# Varying an antibody against a putative molybdopterin converting factor

The starting design was an antibody Fv modelled across a loop, a strand and a neighbouring helix of a putative molybdopterin converting factor from Heliobacteriaceae. Every structure and effect on binding here was computed rather than measured.

Target sequence: MSDHQRDNVAPESITVFVKLFATFRVNRFSTGHMAVPLGATVREVLSALAIPEQEVAICMVNGHSKEIDHILSDGDTLSLFPPVGGG

Starting design: VH: QVQLVQSGAEVKKPGSSVKVSCKASGGSSRRLIFSWVRQAPGQGLEYLGWILFYYALIKYNEKFKGRVTITADKSTSTAYMELSSLRSEDTAVYYCARMDIPPSRYGDNDIYWGQGTMVTVSS VL: DVVMTQSPLSLPVTLGQPASISCRSSQSLLRPYGITNLYWFQQRPGQSPRRLIYKVSNRDSGVPDRFSGSGSGTDFTLKISRVEAEDVGVYYCMQIYGLRLTFGQGTKLEIK

Predicted starting complex, target first:
């Protein structure tokens, strides 16, 4: 393998602590550490967990409301909330 | 067609460790989960843990008090389960099972099983 | 932790007669949206488990219609309307919660 194959190596990863609330836990989990590619957004996590973007009422990163296209950093805590009530 | 191929049978001494591999072929889901289950001779099935393969999110059955380690090698599409501090009661067939996080909350999970790996622990 | 309890553990049956296997959970398996992730598996001697029934009552592809599942909450039943020789094996109920798998002890079905 040559030095040119470094471009084909999987991107570096970051670790994000994911918290799922209410019905997002159904057929999933409540919390867990996920390794995602460097540069991943909240959308990547939603896709990985089969959470439709339109079902996300609140997306919090480190306690602050963020948009789905927010770029995550290593060590972030991501909390995802569906709509409450009859919806 | 999804296929899971596990590593071969092993004979181990008490106090040692065993690492069982499970290689997946077919399918392309990024929501891939490997679950590990064992079956002692003449007994039922017992859950050990699972891994969300591409994202290294892992959950364990706490019964094993940290003796189980589950890992993944994405480059070879292979999941591993290592059981340490082996005891005679760990003698069992060890299965991997593959499933996905369903695409909707109403969706169904297909579960595909490996062929099993017999691990015998004897002095 | 959820405990799944099957009865009977041993089930000798005459060919052509019905069989019934009970599975009870220590907690309700009803989840939001009316979902109950209760499964039945068949394990023939020397083989890996095969899914028969998913989500209480849905037969898997290729499973004969003599197999049926029913139940809700904490009580579930697998029925075989007419037992055939090929039905010999061990039957497990299983539930999924937080992607954790929990199995009953198994019911060994034999032809007498």
């Amino acid at each position: 393998m040559s030095d040119h194959q470094r471009d084909n190596v999987a991107p570096e990863s970051i670790t994000v602590f994911v918290k799922l609330f209410a019905t997002f836990r159904v057929n999933r989990f409540s919390t867990g550490h996920m390794a995602v590619p460097l540069g991943a957004t909240v959308r990547e996590v939603l896709s990985a967990l089969a959470i439709p973007e339109q079902e996300v009422a609140i997306c919090m990163v480190n306690g602050h409301s963020k948009e789905i296209d927010h770029i995550l950093s290593d060590g972030d805590t991501l909390s995802l909330f569906p709509p409450v009530g009859g919806g | 067609q999804v296929q899971l191929v596990q590593s071969g049978a092993e004979v181990k001494k008490p106090g040692s460790s065993v690492k069982v591999s499970c290689k997946a072929s077919g399918g392309s889901s990024r929501r891939l989960i490997f679950s590990w289950v064992r079956q002692a001779p003449g007994q039922g099935l017992e859950y050990l843990g699972w891994i969300l393969f591409y994202y290294a999110l892992i959950k364990y059955n706490e019964k094993f008090k940290g003796r189980v380690t589950i890992t993944a090698d994405k480059s070879t599409s292979t999941a591993y389960m290592e059981l340490s501090s082996l005891r005679s009661e760990d003698t069992a067939v060890y299965y991997c099972a593959r499933m996905d996080i369903p695409p909707s909350r109403y969706g169904d999970n297909d579960i595909y099983w490996g062929q099993g790996t017999m691990v015998t622990v004897s002095s | 932790d959820v405990v799944m309890t099957q009865s009977p553990l041993s089930l000798p049956v005459t060919l052509g007669q019905p069989a019934s296997i009970s599975c009870r959970s220590s907690q309700s398996l009803l989840r939001p949206y009316g979902i109950t992730n209760l499964y039945w598996f068949q394990q023939r001697p020397g083989q890996s488990p095969r899914r028969l029934i998913y989500k209480v009552s849905n037969r898997d592809s290729g499973v004969p219609d003599r197999f049926s599942g029913s139940g809700s909450g904490t009580d579930f039943t697998l029925k075989i309307s007419r037992v055939e020789a090929e039905d010999v094996g061990v039957y497990y109920c299983m539930q999924i919660y937080g992607l954790r798998l929990t199995f009953g002890q198994g019911t060994k079905l034999e032809i007498k």

Binder residues are marked HC (heavy chain) or LC (light chain) and numbered sequentially along each chain. Unmarked residues belong to the target.

CDR-H2 lay along the strand, where HC Y55 paired backbones with A35 and HC L57 covered the stretch beside it. HC R31 and HC I101 rested near the helix's end, and HC R105 formed a salt bridge with E55. Both chains met the loop from V26 to S30. This was the first working design.

## Step 1: LC L99→N

LC L99→N was predicted to bind much more weakly. The CDR-L3 leucine had rested against N27 and R28. Asparagine hydrogen-bonded to the R28 backbone, but the pose shifted and HC Y55 lost V36. The polar bond was apparently a poor substitute for nonpolar packing.

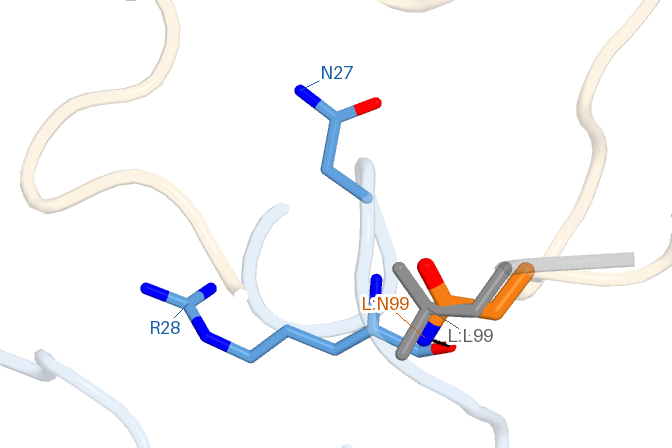
LC L99→N beside N27 and R28, with the old side chain gray, the new one orange and target residues blue. Throughout, dashed lines are the polar contacts of just the one model drawn; only those that persist from model to model count as bonds in the text.

## Step 2: HC L57→N and HC K59→T

Together, HC L57→N and HC K59→T scored far below the working design. In CDR-H2, leucine had covered F29 and G32 through M34, while lysine bonded to the T31 backbone. The variant could not be placed reliably. Added polarity, shorter reach or both may be responsible.

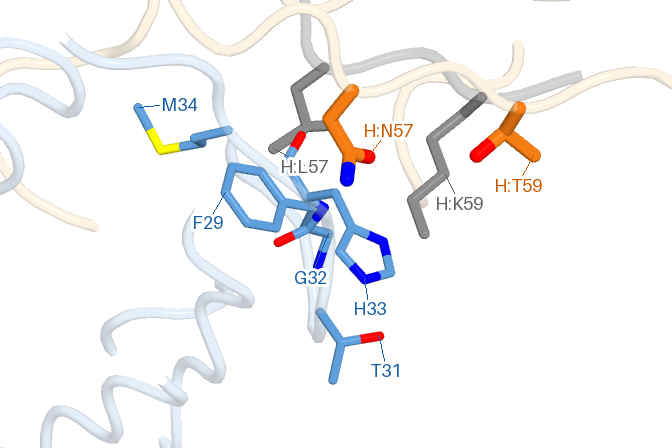
HC L57→N and HC K59→T overlaid on the earlier pose, near F29 and T31 through M34.

## Step 3: HC Y55→L and HC P102→L

The predicted effect of HC Y55→L with HC P102→L was strongly negative. Tyrosine had lain against M34, V36 and A48 and hydrogen-bonded to E44, whereas the CDR-H3 proline only grazed N27 and A50. Losing the ring and hydroxyl seems the likelier cause, though neither replacement was isolated and the new pose was uncertain.

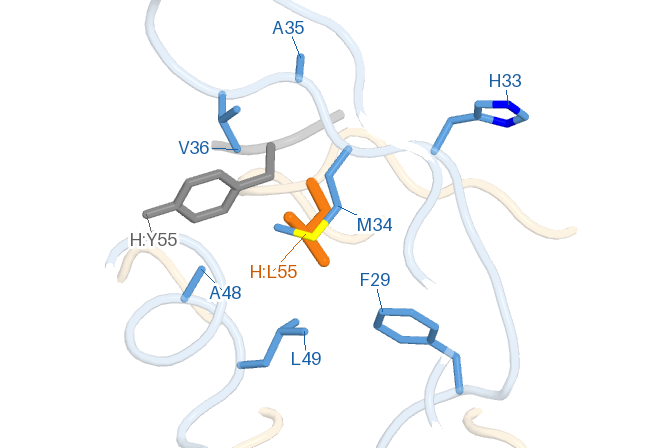
HC Y55→L overlaid on the earlier pose, near M34, A35, V36 and A48.

## Step 4: HC R31→L

HC R31→L, in CDR-H1, scored far below the working design. Arginine had touched A48 and A50, but leucine kept only A48. The pose moved and HC I101 lost L49, suggesting that the longer side chain helped seat the antibody at the helix's end.

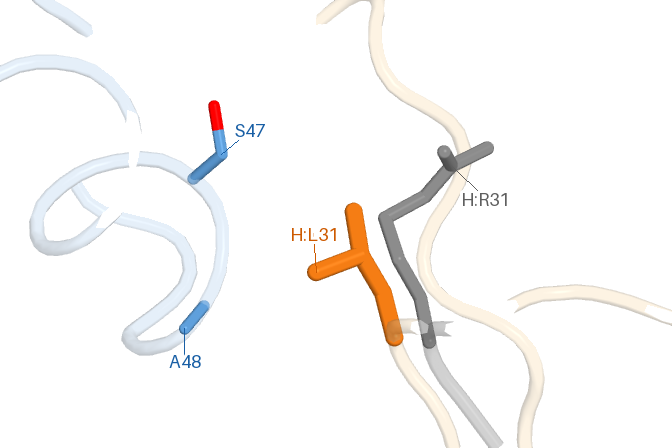
HC R31→L near S47 and A48, with the old binder overlaid on the new pose.

## Step 5: HC Y55→N and HC A56→L

With HC Y55→N and HC A56→L, the antibody was predicted to bind far more weakly. No dependable pose emerged. Asparagine probably cannot cover tyrosine's nonpolar patch, and leucine may crowd the strand where alanine had just brushed H33 and A35.

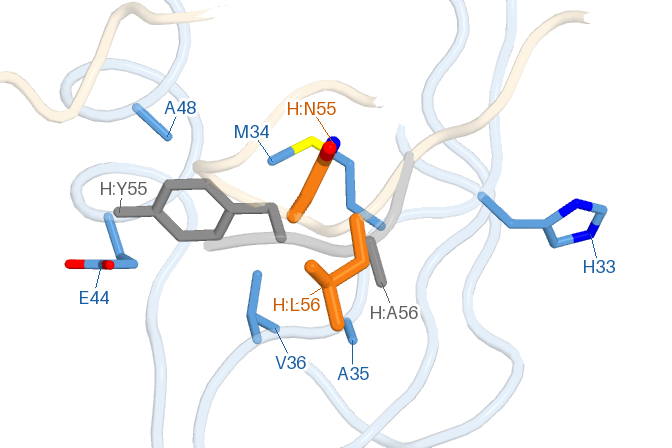
HC Y55→N and HC A56→L overlaid on the earlier pose, near H33 through V36, E44 and A48.

## Step 6: HC W50→L and HC Y54→I

Pairing HC W50→L with HC Y54→I had a large negative predicted effect. In CDR-H2, tryptophan had pressed against F29, while tyrosine skimmed A35. Removing the aromatic partner of F29 is a plausible cause, but the variant's placement was unresolved and either replacement could contribute.

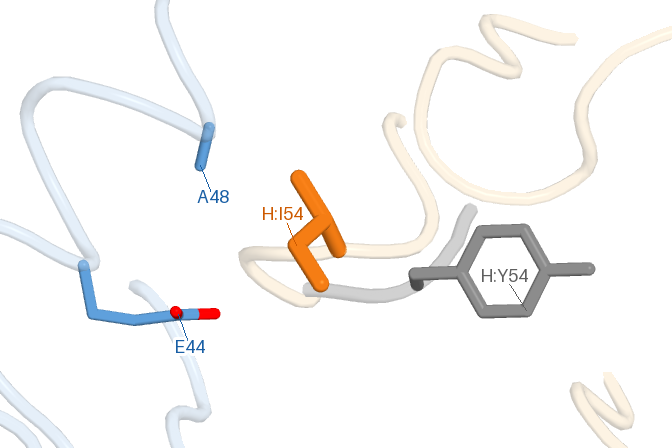
HC Y54→I overlaid on the earlier pose, near E44 and A48.

## Step 7: HC S104→Y and HC N109→Y

The CDR-H3 replacements HC S104→Y and HC N109→Y scored far below the working design. Neither original residue had a lasting target contact, and the variant had no trustworthy pose, so the contacts leave this unexplained.

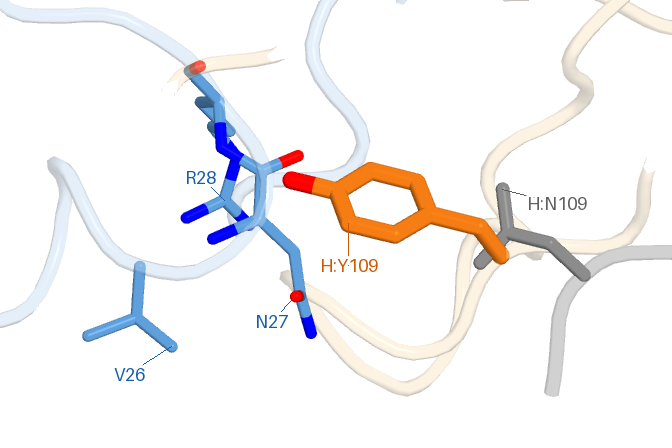
HC N109→Y overlaid on the earlier pose, near V26, N27 and R28.

## Step 8: LC Y33→H

LC Y33→H was predicted to bind more tightly and entered the working design. The CDR-L1 tyrosine had grazed T23, and histidine made no consistent contact. Meanwhile, HC R105 settled against T23 and V26, so the benefit may have been indirect.

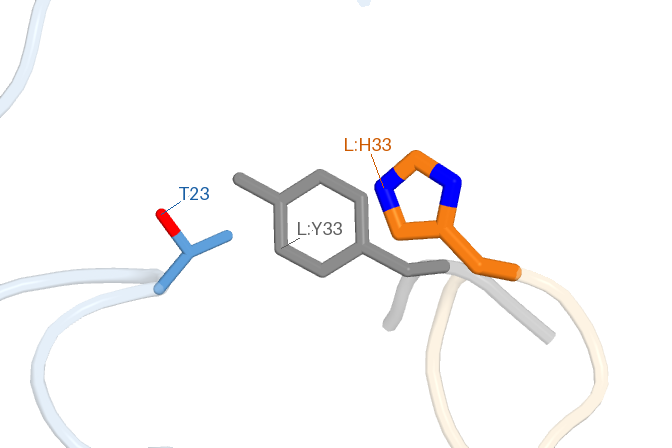
LC Y33→H beside T23.

## Step 9: HC S29→L and LC G98→D

The predicted effect of HC S29→L with LC G98→D was positive, and both were kept. In CDR-L3, glycine had merely brushed R28. Aspartate lay against F29 and hydrogen-bonded to the backbone and side chain of S30, both suitable donors for a carboxylate.

Elsewhere, HC N109 engaged N27 and LC H33 reached T23, while HC R31 loosened from A48 and LC L99 from N27. HC position 29, in CDR-H1, had no stable target contact before or after, making aspartate the likelier contributor, though it was never tested alone.

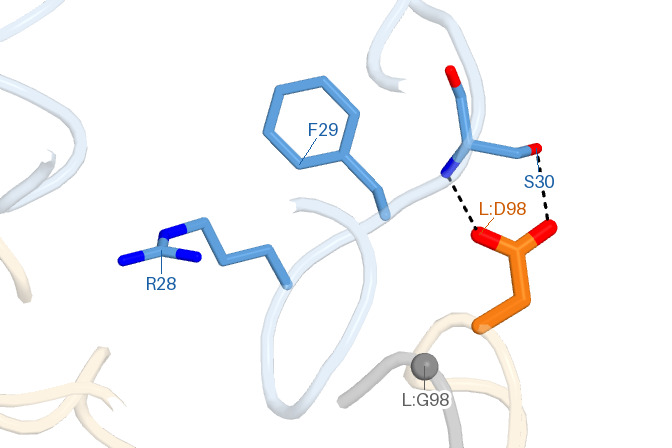
LC G98→D beside R28, F29 and S30.

## Step 10: HC P103→G

HC P103→G scored below the working design. Both residues only skimmed A50, but with glycine, HC N109 lost its hold on N27. Proline's rigidity may help shape CDR-H3.

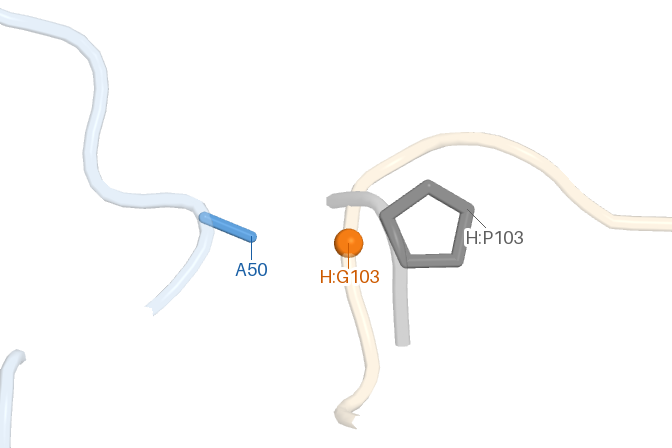
HC P103→G beside A50.

## Step 11: HC K59→S and HC N109→T

The variant carrying HC K59→S and HC N109→T was predicted to bind much more weakly. Lysine had bonded to the T31 backbone and asparagine to that of N27. Serine probably lacks lysine's reach, but with no reliable pose and paired replacements, the cause remains open.

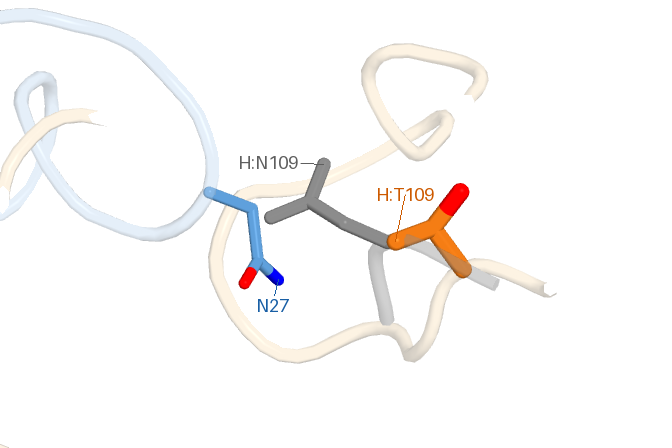
HC N109→T overlaid on the earlier pose, near N27.

## Step 12: HC P102→Y and LC H33→N

HC P102→Y with LC H33→N had a strongly negative predicted effect. Proline had rested on N27 and histidine on T23, while their successors only grazed A50 and V26, respectively. HC G107 and HC N109 also let go of N27. New contacts with E44, S47 and A50 apparently could not compensate for releasing the loop.

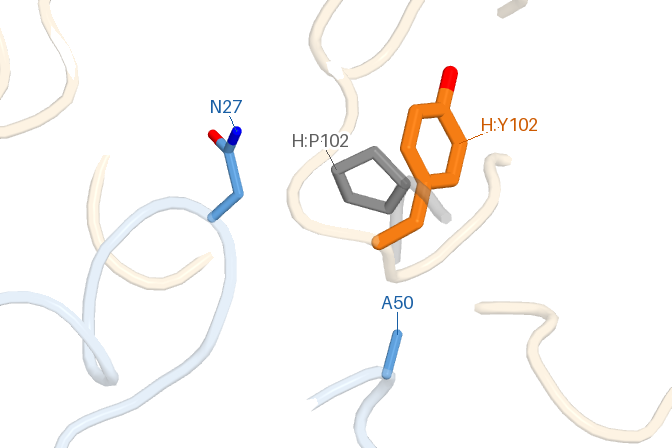
HC P102→Y near N27 and A50.

## Step 13: HC R31→I and HC G107→H

Combining HC R31→I and HC G107→H scored far below the working design. Arginine had lightly touched S47, A48 and A50, and the CDR-H3 glycine's backbone had bonded to N27. The antibody adopted a different pose, with isoleucine brushing P82 and histidine lacking a regular partner. Either lost reach or added bulk could have unseated it.

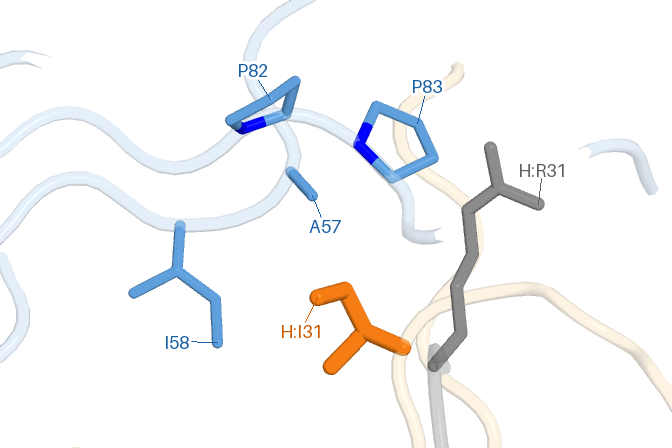
HC R31→I near A57, I58, P82 and P83, with the old binder overlaid on the new pose.

## Step 14: HC D108→E and HC N109→S

HC D108→E with HC N109→S left predicted binding about unchanged, and neither was kept. Both acidic residues just brushed N27, while serine gave up asparagine's hydrogen bond and packing there. Those contacts therefore seem dispensable in this combination.

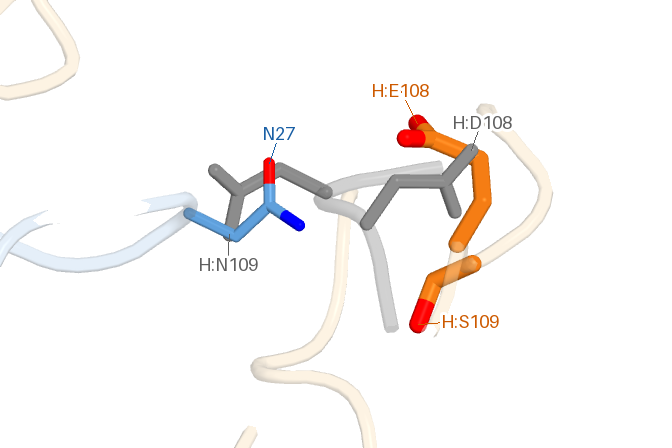
HC D108→E and HC N109→S near N27, with the old binder overlaid on the new pose.

## Step 15: HC N109→H and LC H33→Y

With HC N109→H and LC H33→Y, the antibody was predicted to bind more tightly, and both joined the working design. HC H109 stayed against N27 without asparagine's backbone bond. The restored tyrosine kept the packing on T23 and added a hydrogen bond, although HC G107 lost its bond to N27 and LC D98 its bond to the S30 side chain.

Histidine had scored above this tyrosine in step 8, so either the changed surroundings now suited tyrosine or HC H109 supplied the gain.

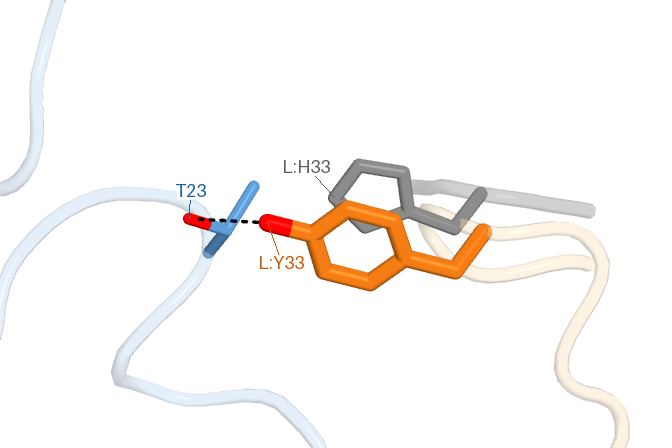
LC H33→Y beside T23.

## Step 16: HC W50→Y

The predicted effect of HC W50→Y was strongly negative. Tryptophan had lain against F29, and tyrosine yielded no convincing pose. An aromatic ring alone seems insufficient here, perhaps because F29 needs the broader indole surface.

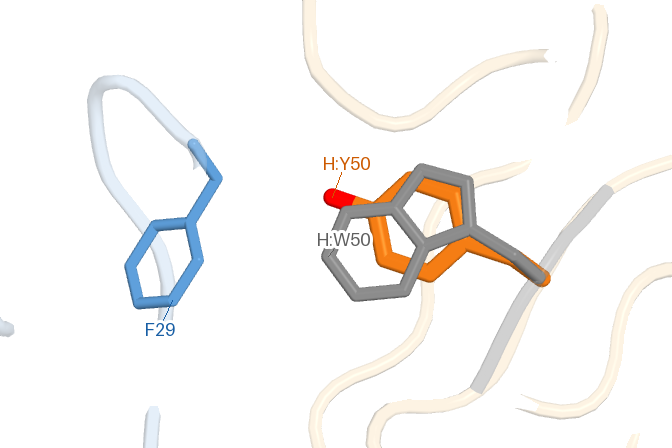
HC W50→Y overlaid on the earlier pose, near F29.

## Step 17: LC L99→K

LC L99→K was predicted to bind more weakly. Lysine kept leucine's contact with R28 and bonded to the N27 backbone, but lost F29. LC D98 also regained its bond to the S30 side chain. As in step 1, nonpolar packing appeared more valuable than added hydrogen bonds.

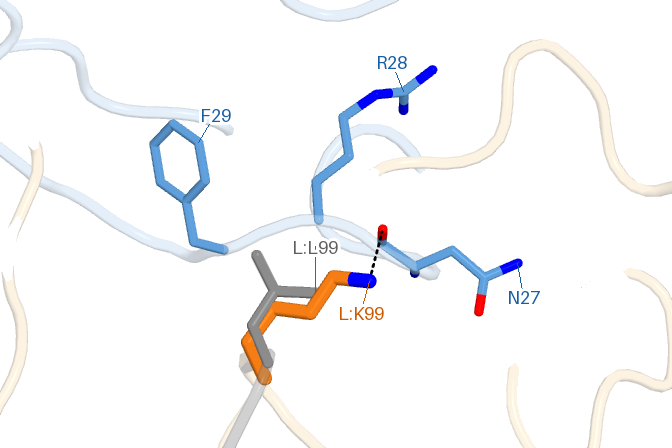
LC L99→K beside N27, R28 and F29.

## Step 18: HC R30→K and LC I35→L

HC R30→K with LC I35→L scored about level with the working design and was not retained. In CDR-H1, lysine lost arginine's salt bridge to E44. In CDR-L1, isoleucine's packing on V26 gave way to glancing contact with V26 and N27. The contacts do not explain why these losses were tolerated.

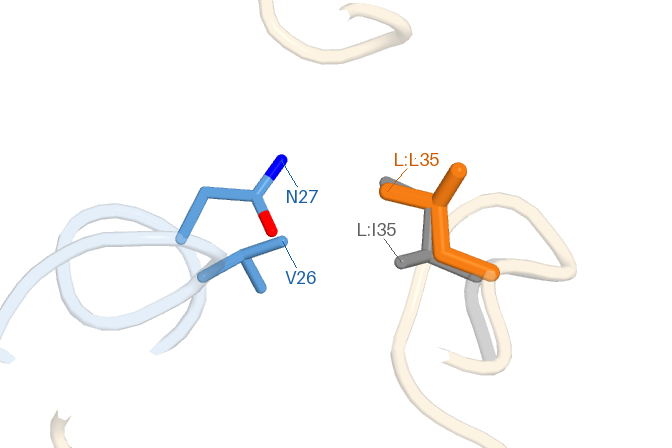
LC I35→L beside V26 and N27.

## The final design and what the target favors

The best design came from step 15 and scored far above the start. It carried HC S29→L, HC N109→H and LC G98→D, with LC Y33 back in place.

Final design: VH: QVQLVQSGAEVKKPGSSVKVSCKASGGSLRRLIFSWVRQAPGQGLEYLGWILFYYALIKYNEKFKGRVTITADKSTSTAYMELSSLRSEDTAVYYCARMDIPPSRYGDHDIYWGQGTMVTVSS VL: DVVMTQSPLSLPVTLGQPASISCRSSQSLLRPYGITNLYWFQQRPGQSPRRLIYKVSNRDSGVPDRFSGSGSGTDFTLKISRVEAEDVGVYYCMQIYDLRLTFGQGTKLEIK

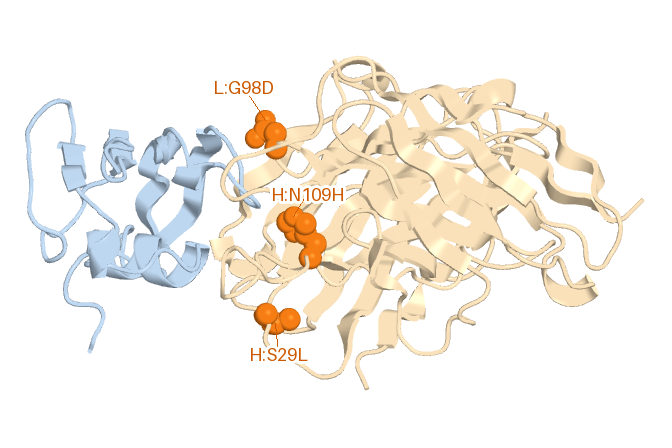
The final complex, with the target pale blue, the binder pale orange and side chains that differ from the start as orange spheres.

The predictions favor nonpolar cover around F29 from HC W50, HC L57 and LC L99, and a long side chain, HC R31, at the helix's end. Single replacements support HC W50, LC L99 and HC R31 most directly. Paired ones suggest keeping HC L57, the ring and hydroxyl of HC Y55 along the strand, and the reach of HC K59 to T31.

Around the target loop, the favored combination has a hydrogen-bond acceptor, LC D98, at S30, with the rings of HC H109 on N27 and LC Y33 on T23, though their individual shares are unknown. The predictions argue against polar substitutes for the interface leucines, smaller residues at HC W50 or HC Y55, and replacing the CDR-H3 prolines.